Q: What surface does this nanobody cover on its target, a polymerase nucleotidyl transferase domain-containing protein from unclassified Methanosarcinales?

Target, possibly a single domain: MGKERSKLIKSLKEFKDIICQKYDIKEVILFGSQVSGTADEESDVDLIVVGDEFKDKSPLKRPFELYLEWTMDYPVDFLCYTPEEFEEKRNEISIVRHAIHEGIAI

Starting nanobody: QVQLVESGGGLVQAGGSLRLSCVVSGSTSSDYMMGWYRQAPGKQRELVAAIIPDDSLLYVDSVKGRFTISKDNAKKTVYLQMNSLKPEDTADYFCNLILFDDRARHVWGQGTQVTVSS

Co-folded model of the target and the binder:
Amino acid sequence: MGKERSKLIKSLKEFKDIICQKYDIKEVILFGSQVSGTADEESDVDLIVVGDEFKDKSPLKRPFELYLEWTMDYPVDFLCYTPEEFEEKRNEISIVRHAIHEGIAI
Amino acid sequence: QVQLVESGGGLVQAGGSLRLSCVVSGSTSSDYMMGWYRQAPGKQRELVAAIIPDDSLLYVDSVKGRFTISKDNAKKTVYLQMNSLKPEDTADYFCNLILFDDRARHVWGQGTQVTVSS
């Protein structure tokens, strides 16, 4: 249980290092089933990604390069925000606010 | 279910060219992205080139100007034209789809070896 999450977090830190080298990314937050303790080894990974990289990109186009860099064997979903949008979302009742309180900053 | 079969690898002299092909078979109910990745011995698998949903092309810096990714929708085939090959390009090359159902997930081919001799 703790070993599986520790392996995932290590891999996510490596992923964050890669994307921060290539793109203007500031924060990555793990949330969802992997954090709540309901996940198994094959459970999906849910990530919030914050960075200026997403400025001037439509929401649908924001995660494409991240999906290309993601080579782990977990199905993944990326919620991508600029820092300004992230700050706005943390101050309202939202999935982002929940993820900040319950998630794991990578 | 979706299957990917790569071909076109082999041994080539530095400065030479190869064209990799990837035939996509089966069906998908969702949108997808296509790409080529490579993995040299003892190294992590890395992106080489991709076609994203708006048909824009992405390349890793080390192959820009030398490699060209393309597709033929009628043949359900993705290509990687590799020119001006260098020994550093030696790797297993993998075709990849990223399927978007509820979450994104990769589908990988078995790979095709490219060896560039000096």
């Amino acid at each position: 249980m703790g070993k599986e999450r520790s392996k995932l977090i290590k891999s996510l830190k490596e992923f964050k290092d890669i994307i921060c080298q290539k793109y203007d990314i500031k924060e990555v937050i793990l949330f969802g089933s992997q954090v709540s303790g309901t996940a198994d080894e094959e459970s999906d990974v849910d990530l919030i990604v914050v960075g200026d990289e997403f400025k001037d990109k439509s929401p649908l186009k924001r995660p494409f390069e991240l999906y290309l860099e993601w080579t782990m064997d977990y199905p993944v979903d990326f919620l991508c925000y600029t820092p300004e949008e992230f700050e706005e979302k943390r101050n309202e009742i939202s999935i982002v606010r929940h993820a900040i309180h319950e998630g794991i900053a990578i | 279910q979706v299957q990917l079969v790569e071909s076109g690898g082999g041994l080539v002299q530095a400065g030479g060219s190869l064209r990799l092909s990837c035939v996509v078979s089966g069906s998908t109910s969702s949108d997808y992205m296509m790409g080529w990745y490579r993995q040299a011995p003892g190294k992590q698998r890395e992106l080489v080139a991709a076609i994203i949903p708006d048909d824009s092309l992405l390349y890793v810096d080390s192959v820009k100007g030398r490699f060209t990714i393309s597709k033929d929708n009628a043949k359900k085939t993705v290509y990687l034209q590799m020119n001006s090959l260098k020994p550093e390009d030696t790797a297993d090359y993998f075709c990849n789809l990223i399927l978007f159902d509820d979450r994104a997930r990769h589908v990988w081919g078995q790979g095709t070896q490219v060896t560039v001799s000096s």

A: It covers a helical face bearing Phe64, Tyr67 and Leu68, the following loop and strand from Trp70 to Asp77, and the nearby Asp44 and Asp46. Numbering runs sequentially along each chain, with no antibody scheme. All structures and binding effects here are computed, not measured.

Q: What do the swaps R103N and H106Q do together?

A: Both lie in the binder's CDR3. Arg103 forms salt bridges with target Asp44 and Asp46 and lies along Pro75 to Asp77, while His106 hydrogen-bonds to the target backbone at Tyr67 and Trp70. Predicted affinity decreases. No reliable pose emerges, so the loss of charge pairing is only a possible cause.

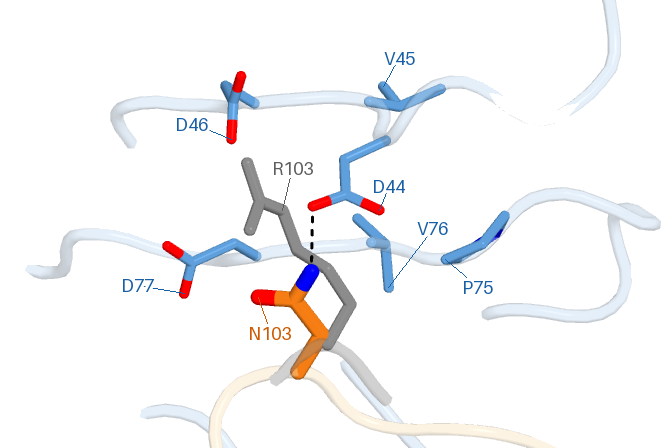
Binder swap R103N, with the old side chain gray, the new one orange and target residues, including Asp44 and Asp46, blue. Only one of the repeated predictions is pictured each time, with dashes for its possible hydrogen bonds; the text counts only contacts that most of the models share.

Q: What about L58W with H106L?

A: Leu58 in CDR2 grazes target Glu65 and Leu68, and His106 rests against target Trp70 besides making its backbone bonds. This design is a much poorer predicted binder, with no dependable placement. Tryptophan may crowd the helix, and leucine's side chain cannot hydrogen-bond.

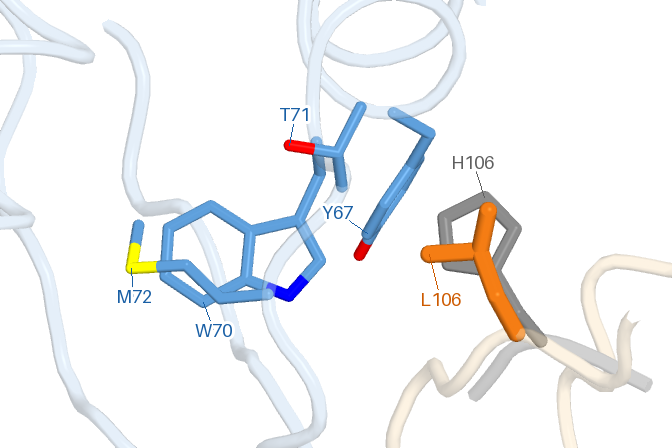
Binder swap H106L beside target Tyr67, Trp70, Thr71 and Met72.

Q: And D54Q with R103D?

A: Asp54 in CDR2 pairs with target Lys61, and Arg103 with the target's aspartates. Predicted affinity is lower. The geometry is uncertain, but both swaps remove complementary charges, and the acidic patch may repel Asp103.

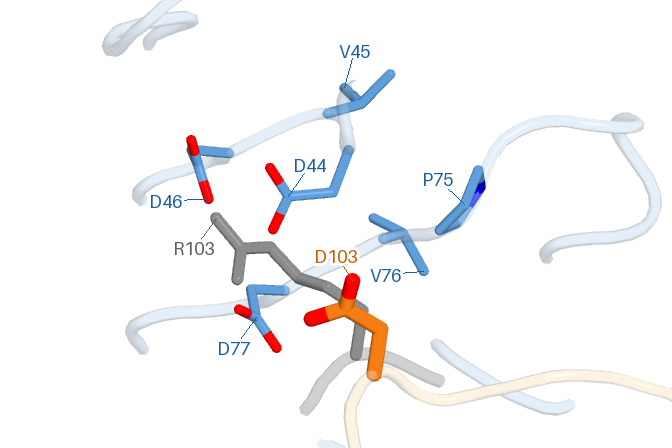
Binder swap R103D near target Asp44, Asp46 and Asp77.

Q: How does I52L fare?

A: Ile52 in CDR2 sits against target Phe64. Predicted affinity is essentially unchanged, so the start remains the best design so far. Leucine keeps the contact, probably because it is similarly large and nonpolar, and binder Leu58 settles against target Glu65.

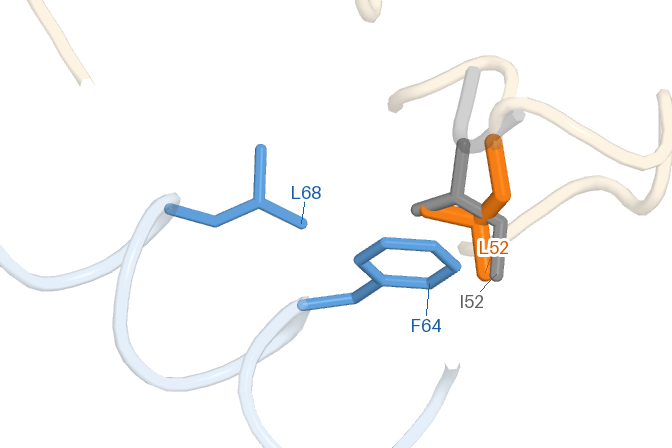
Binder swap I52L beside target Phe64 and Leu68.

Q: What happens with H106I?

A: His106 bonds to the backbone of target Tyr67 and Trp70. Predicted affinity stays about level, and the swap is not kept. Isoleucine loses those bonds but still touches Trp70. Binder Phe100 gains target Phe64, while Arg103 loses target Asp46, Val76 and Asp77. Nonpolar packing may offset the losses.

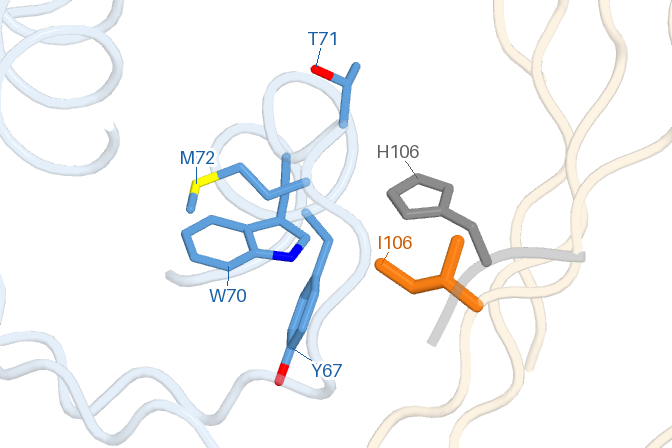
Binder swap H106I with target Tyr67 and Trp70 to Met72.

Q: What about A50R and L58T?

A: In CDR2, Ala50 contacts target Leu68, and Leu58 brushes Glu65 and Leu68. This design is expected to be a much weaker binder. Its pose is unresolved, though a long, charged arginine plausibly fits badly where a methyl group meets leucine.

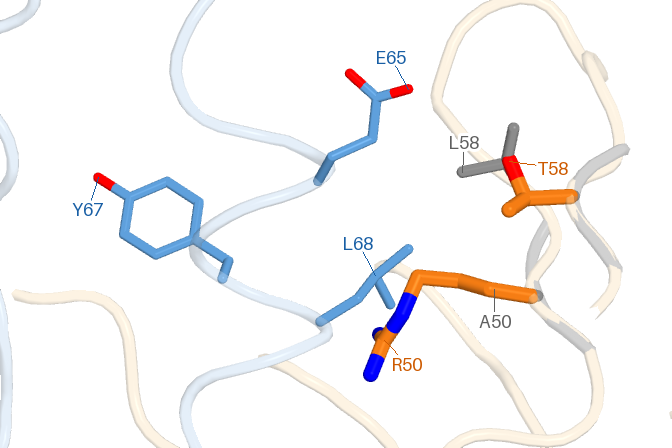
Binder swaps A50R and L58T, overlaid on the earlier pose, near target Glu65, Tyr67 and Leu68.

Q: And A50F with H106L?

A: Binder Ala50 meets target Leu68, and His106 the backbone at Tyr67 and Trp70. Predicted affinity decreases sharply, leaving no trustworthy pose. Phenylalanine may be too bulky, but H106L appears in another poor design too, so the blame cannot be assigned.

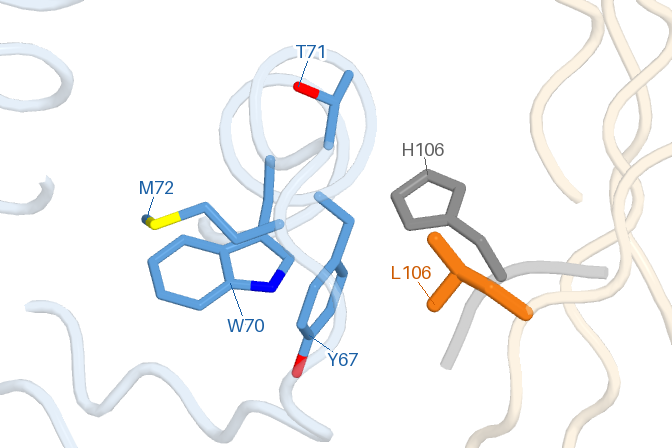
Binder swap H106L, overlaid on the earlier pose, near target Tyr67 and Trp70.

Q: What do M33W and F100Y do?

A: Met33 in CDR1 lies against target Phe64 and Leu68, and Phe100 in CDR3 against Tyr67. Predicted affinity is far lower, and the new contacts cannot be read reliably. A rigid tryptophan may not fit where flexible methionine does, although the tyrosine could also contribute.

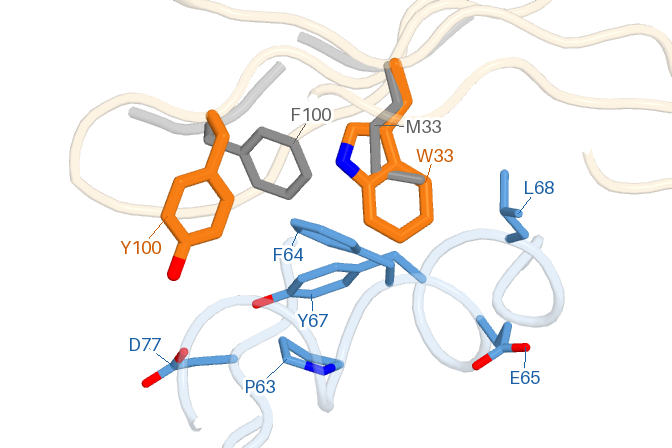
Binder swaps M33W and F100Y, overlaid on the earlier pose, near target Phe64, Tyr67 and Leu68.

Q: How about H106N?

A: His106 reaches the backbone of target Tyr67 and Trp70, where the helix gives way to a loop. Predicted affinity increases greatly, making this the best design so far. Asn106 bonds to the backbone of Trp70 and Met72. Its short amide, able to both donate and accept hydrogen bonds, probably matches this loop better.

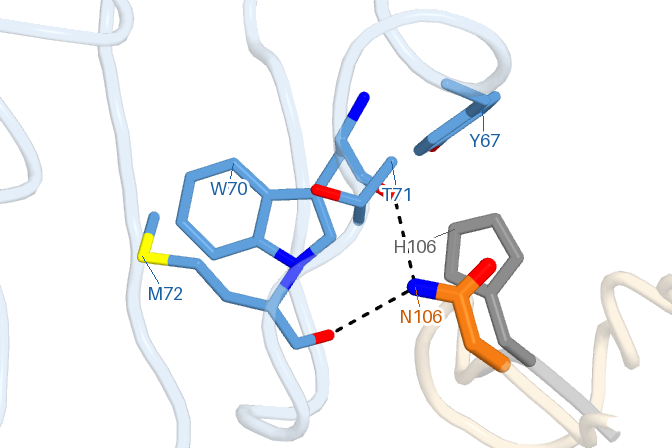
Binder swap H106N beside target Tyr67, Trp70 and Met72.

Q: With Asn106 carried forward, what do A50D and A104I do?

A: Ala50 touches target Leu68. Ala104 in CDR3 touches target Tyr67 and pairs backbone to backbone with Val76. The result is a far poorer predicted binder with no settled pose. Burying a charge against Leu68 could be costly, as could wedging a branched side chain beside the backbone pairing.

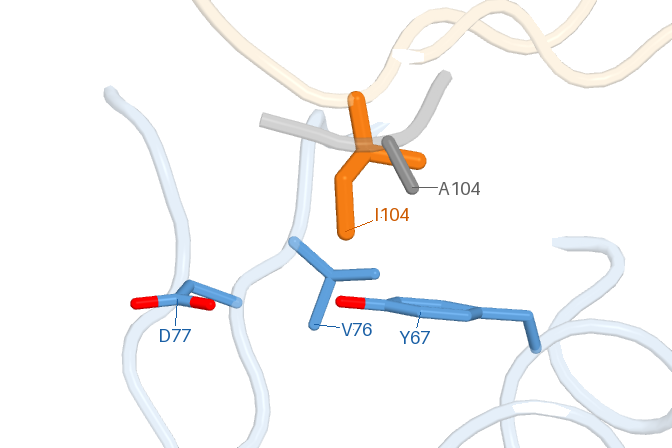
Binder swap A104I, overlaid on the earlier pose, near target Tyr67, Val76 and Asp77.

Q: What about R103Y?

A: Arg103 makes its salt bridges to target Asp44 and Asp46. Predicted affinity hardly moves, so arginine stays. Tyrosine lies across both aspartates and Pro75 to Asp77 and hydrogen-bonds to Asp46, which apparently compensates for the lost charge.

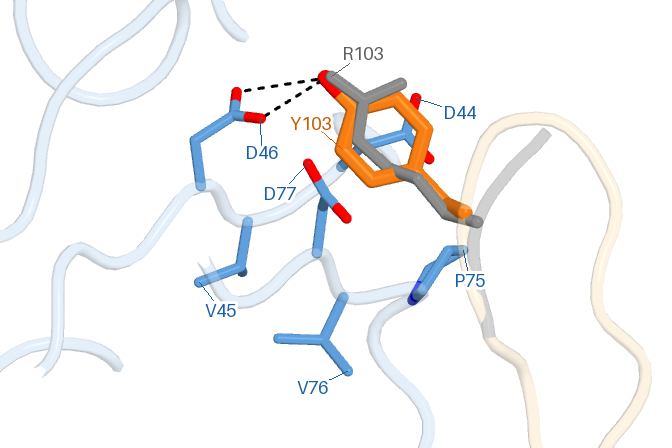
Binder swap R103Y with target Asp44, Asp46 and Pro75 to Asp77.

Q: And I52S?

A: Ile52 leans on target Phe64. Predicted affinity decreases steeply. Serine makes no lasting contact, and binder Tyr37 loses its packing against target Leu68. Since leucine is tolerated here, the position seems to need nonpolar bulk.

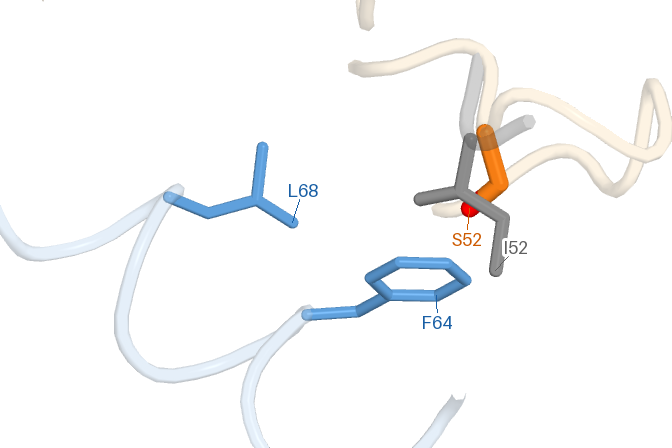
Binder swap I52S beside target Phe64 and Leu68.

Q: What does N106Q do?

A: Asn106 holds the backbone of target Trp70 and Met72. The design is expected to be a much weaker binder than the best design so far, and it cannot be placed with confidence. Glutamine offers the same amide one carbon farther out, suggesting that reach is critical for these bonds.

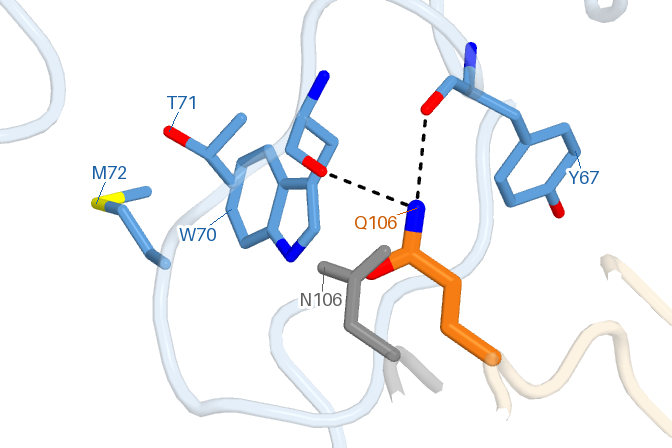
Binder swap N106Q near target Trp70, Thr71 and Met72.

Q: How do D31V and R103Y fare together?

A: Asp31 in CDR1 has no consistent target contact, while Arg103 pairs with target Asp44 and Asp46. Predicted affinity is higher, and both swaps are kept. Tyr103 again spans the acidic patch and bonds to Asp46, but Val31 finds no steady partner. Binder Tyr32 gains target Tyr67, while Phe100 loosens from it, and binder Tyr37 and Ile98 lose packing against Leu68. R103Y alone is neutral, so D31V seems to matter, alone or in combination, though the contacts do not explain how.

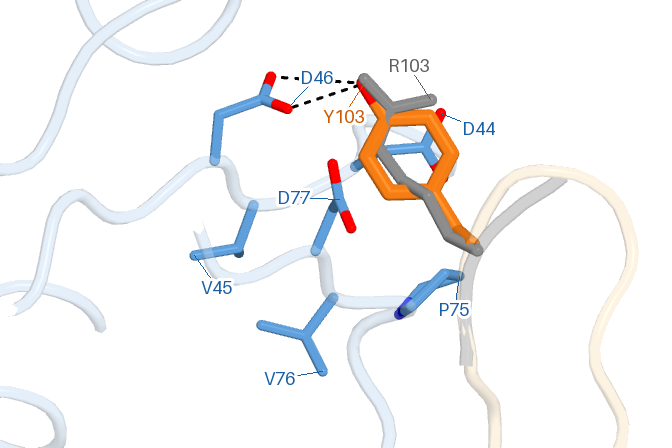
Binder swap R103Y near target Asp44, Asp46 and Val76.

Q: What about I52H and P53I?

A: Ile52 and Pro53 in CDR2 both press against target Phe64. Predicted affinity is much lower, with no convincing pose. Histidine may be too polar, and removing proline may reshape the loop.

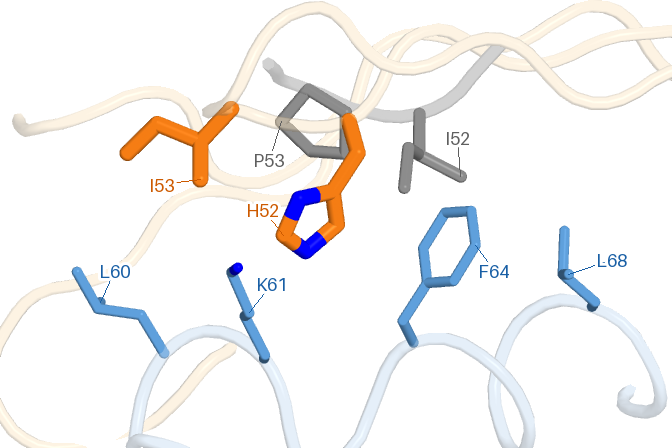
Binder swaps I52H and P53I, overlaid on the earlier pose, near target Leu60, Lys61, Phe64 and Leu68.

Q: And L58K with F100R?

A: Binder Leu58 now only skims target Leu68, as Phe100 does Tyr67. This design is a better predicted binder, and both swaps stay. Lys58 forms a salt bridge with target Glu65 and rests on Leu68, while Arg100 pairs with target Asp77. Trading marginal contacts for charge pairs probably helps, though neither swap can be credited separately.

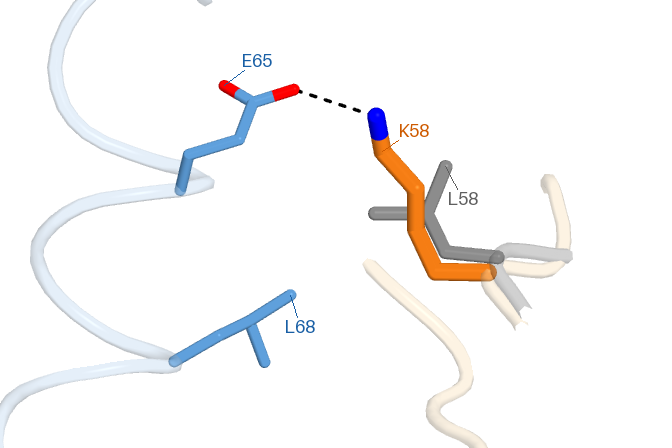
Binder swap L58K beside target Glu65 and Leu68.

Q: Which design is best overall?

A: The one carrying D31V, L58K, F100R, R103Y and H106N. Its predicted affinity is far higher than the start's, and its interface is modelled with confidence.

Its sequence: QVQLVESGGGLVQAGGSLRLSCVVSGSTSSVYMMGWYRQAPGKQRELVAAIIPDDSLKYVDSVKGRFTISKDNAKKTVYLQMNSLKPEDTADYFCNLILRDDYARNVWGQGTQVTVSS

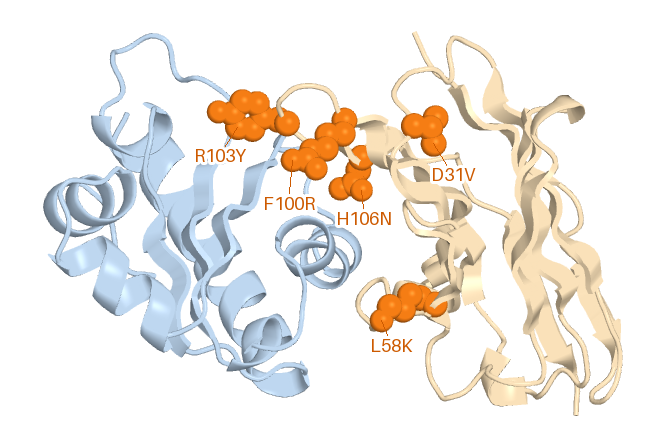
The final complex, with the target pale blue, the binder pale orange and side chains that differ from the start as orange spheres.

Q: What does this target want from a binder?

A: The predictions favor snug nonpolar cover for target Phe64, Tyr67 and Leu68, supplied by binder Tyr32, Met33, Leu47, Ala50, Ile52, Pro53 and Ile98, with leucine also acceptable at 52. Framework Tyr37 and Trp108 meet target Thr71.

They also favor hydrogen bonds to the target's backbone: Tyr37 to Leu68, Ala104 to Val76 and especially a short asparagine at 106 to Trp70 and Met72. Around this core, the target's acidic residues suit lysine at 58 together with arginine at 100, and tyrosine or arginine at 103.

They disfavor serine at binder position 52 and glutamine at 106. Bulky or charged residues at 50, larger ones at 33 or 104, an acid at 103 and replacing Pro53 also look risky, though that evidence comes only from paired swaps.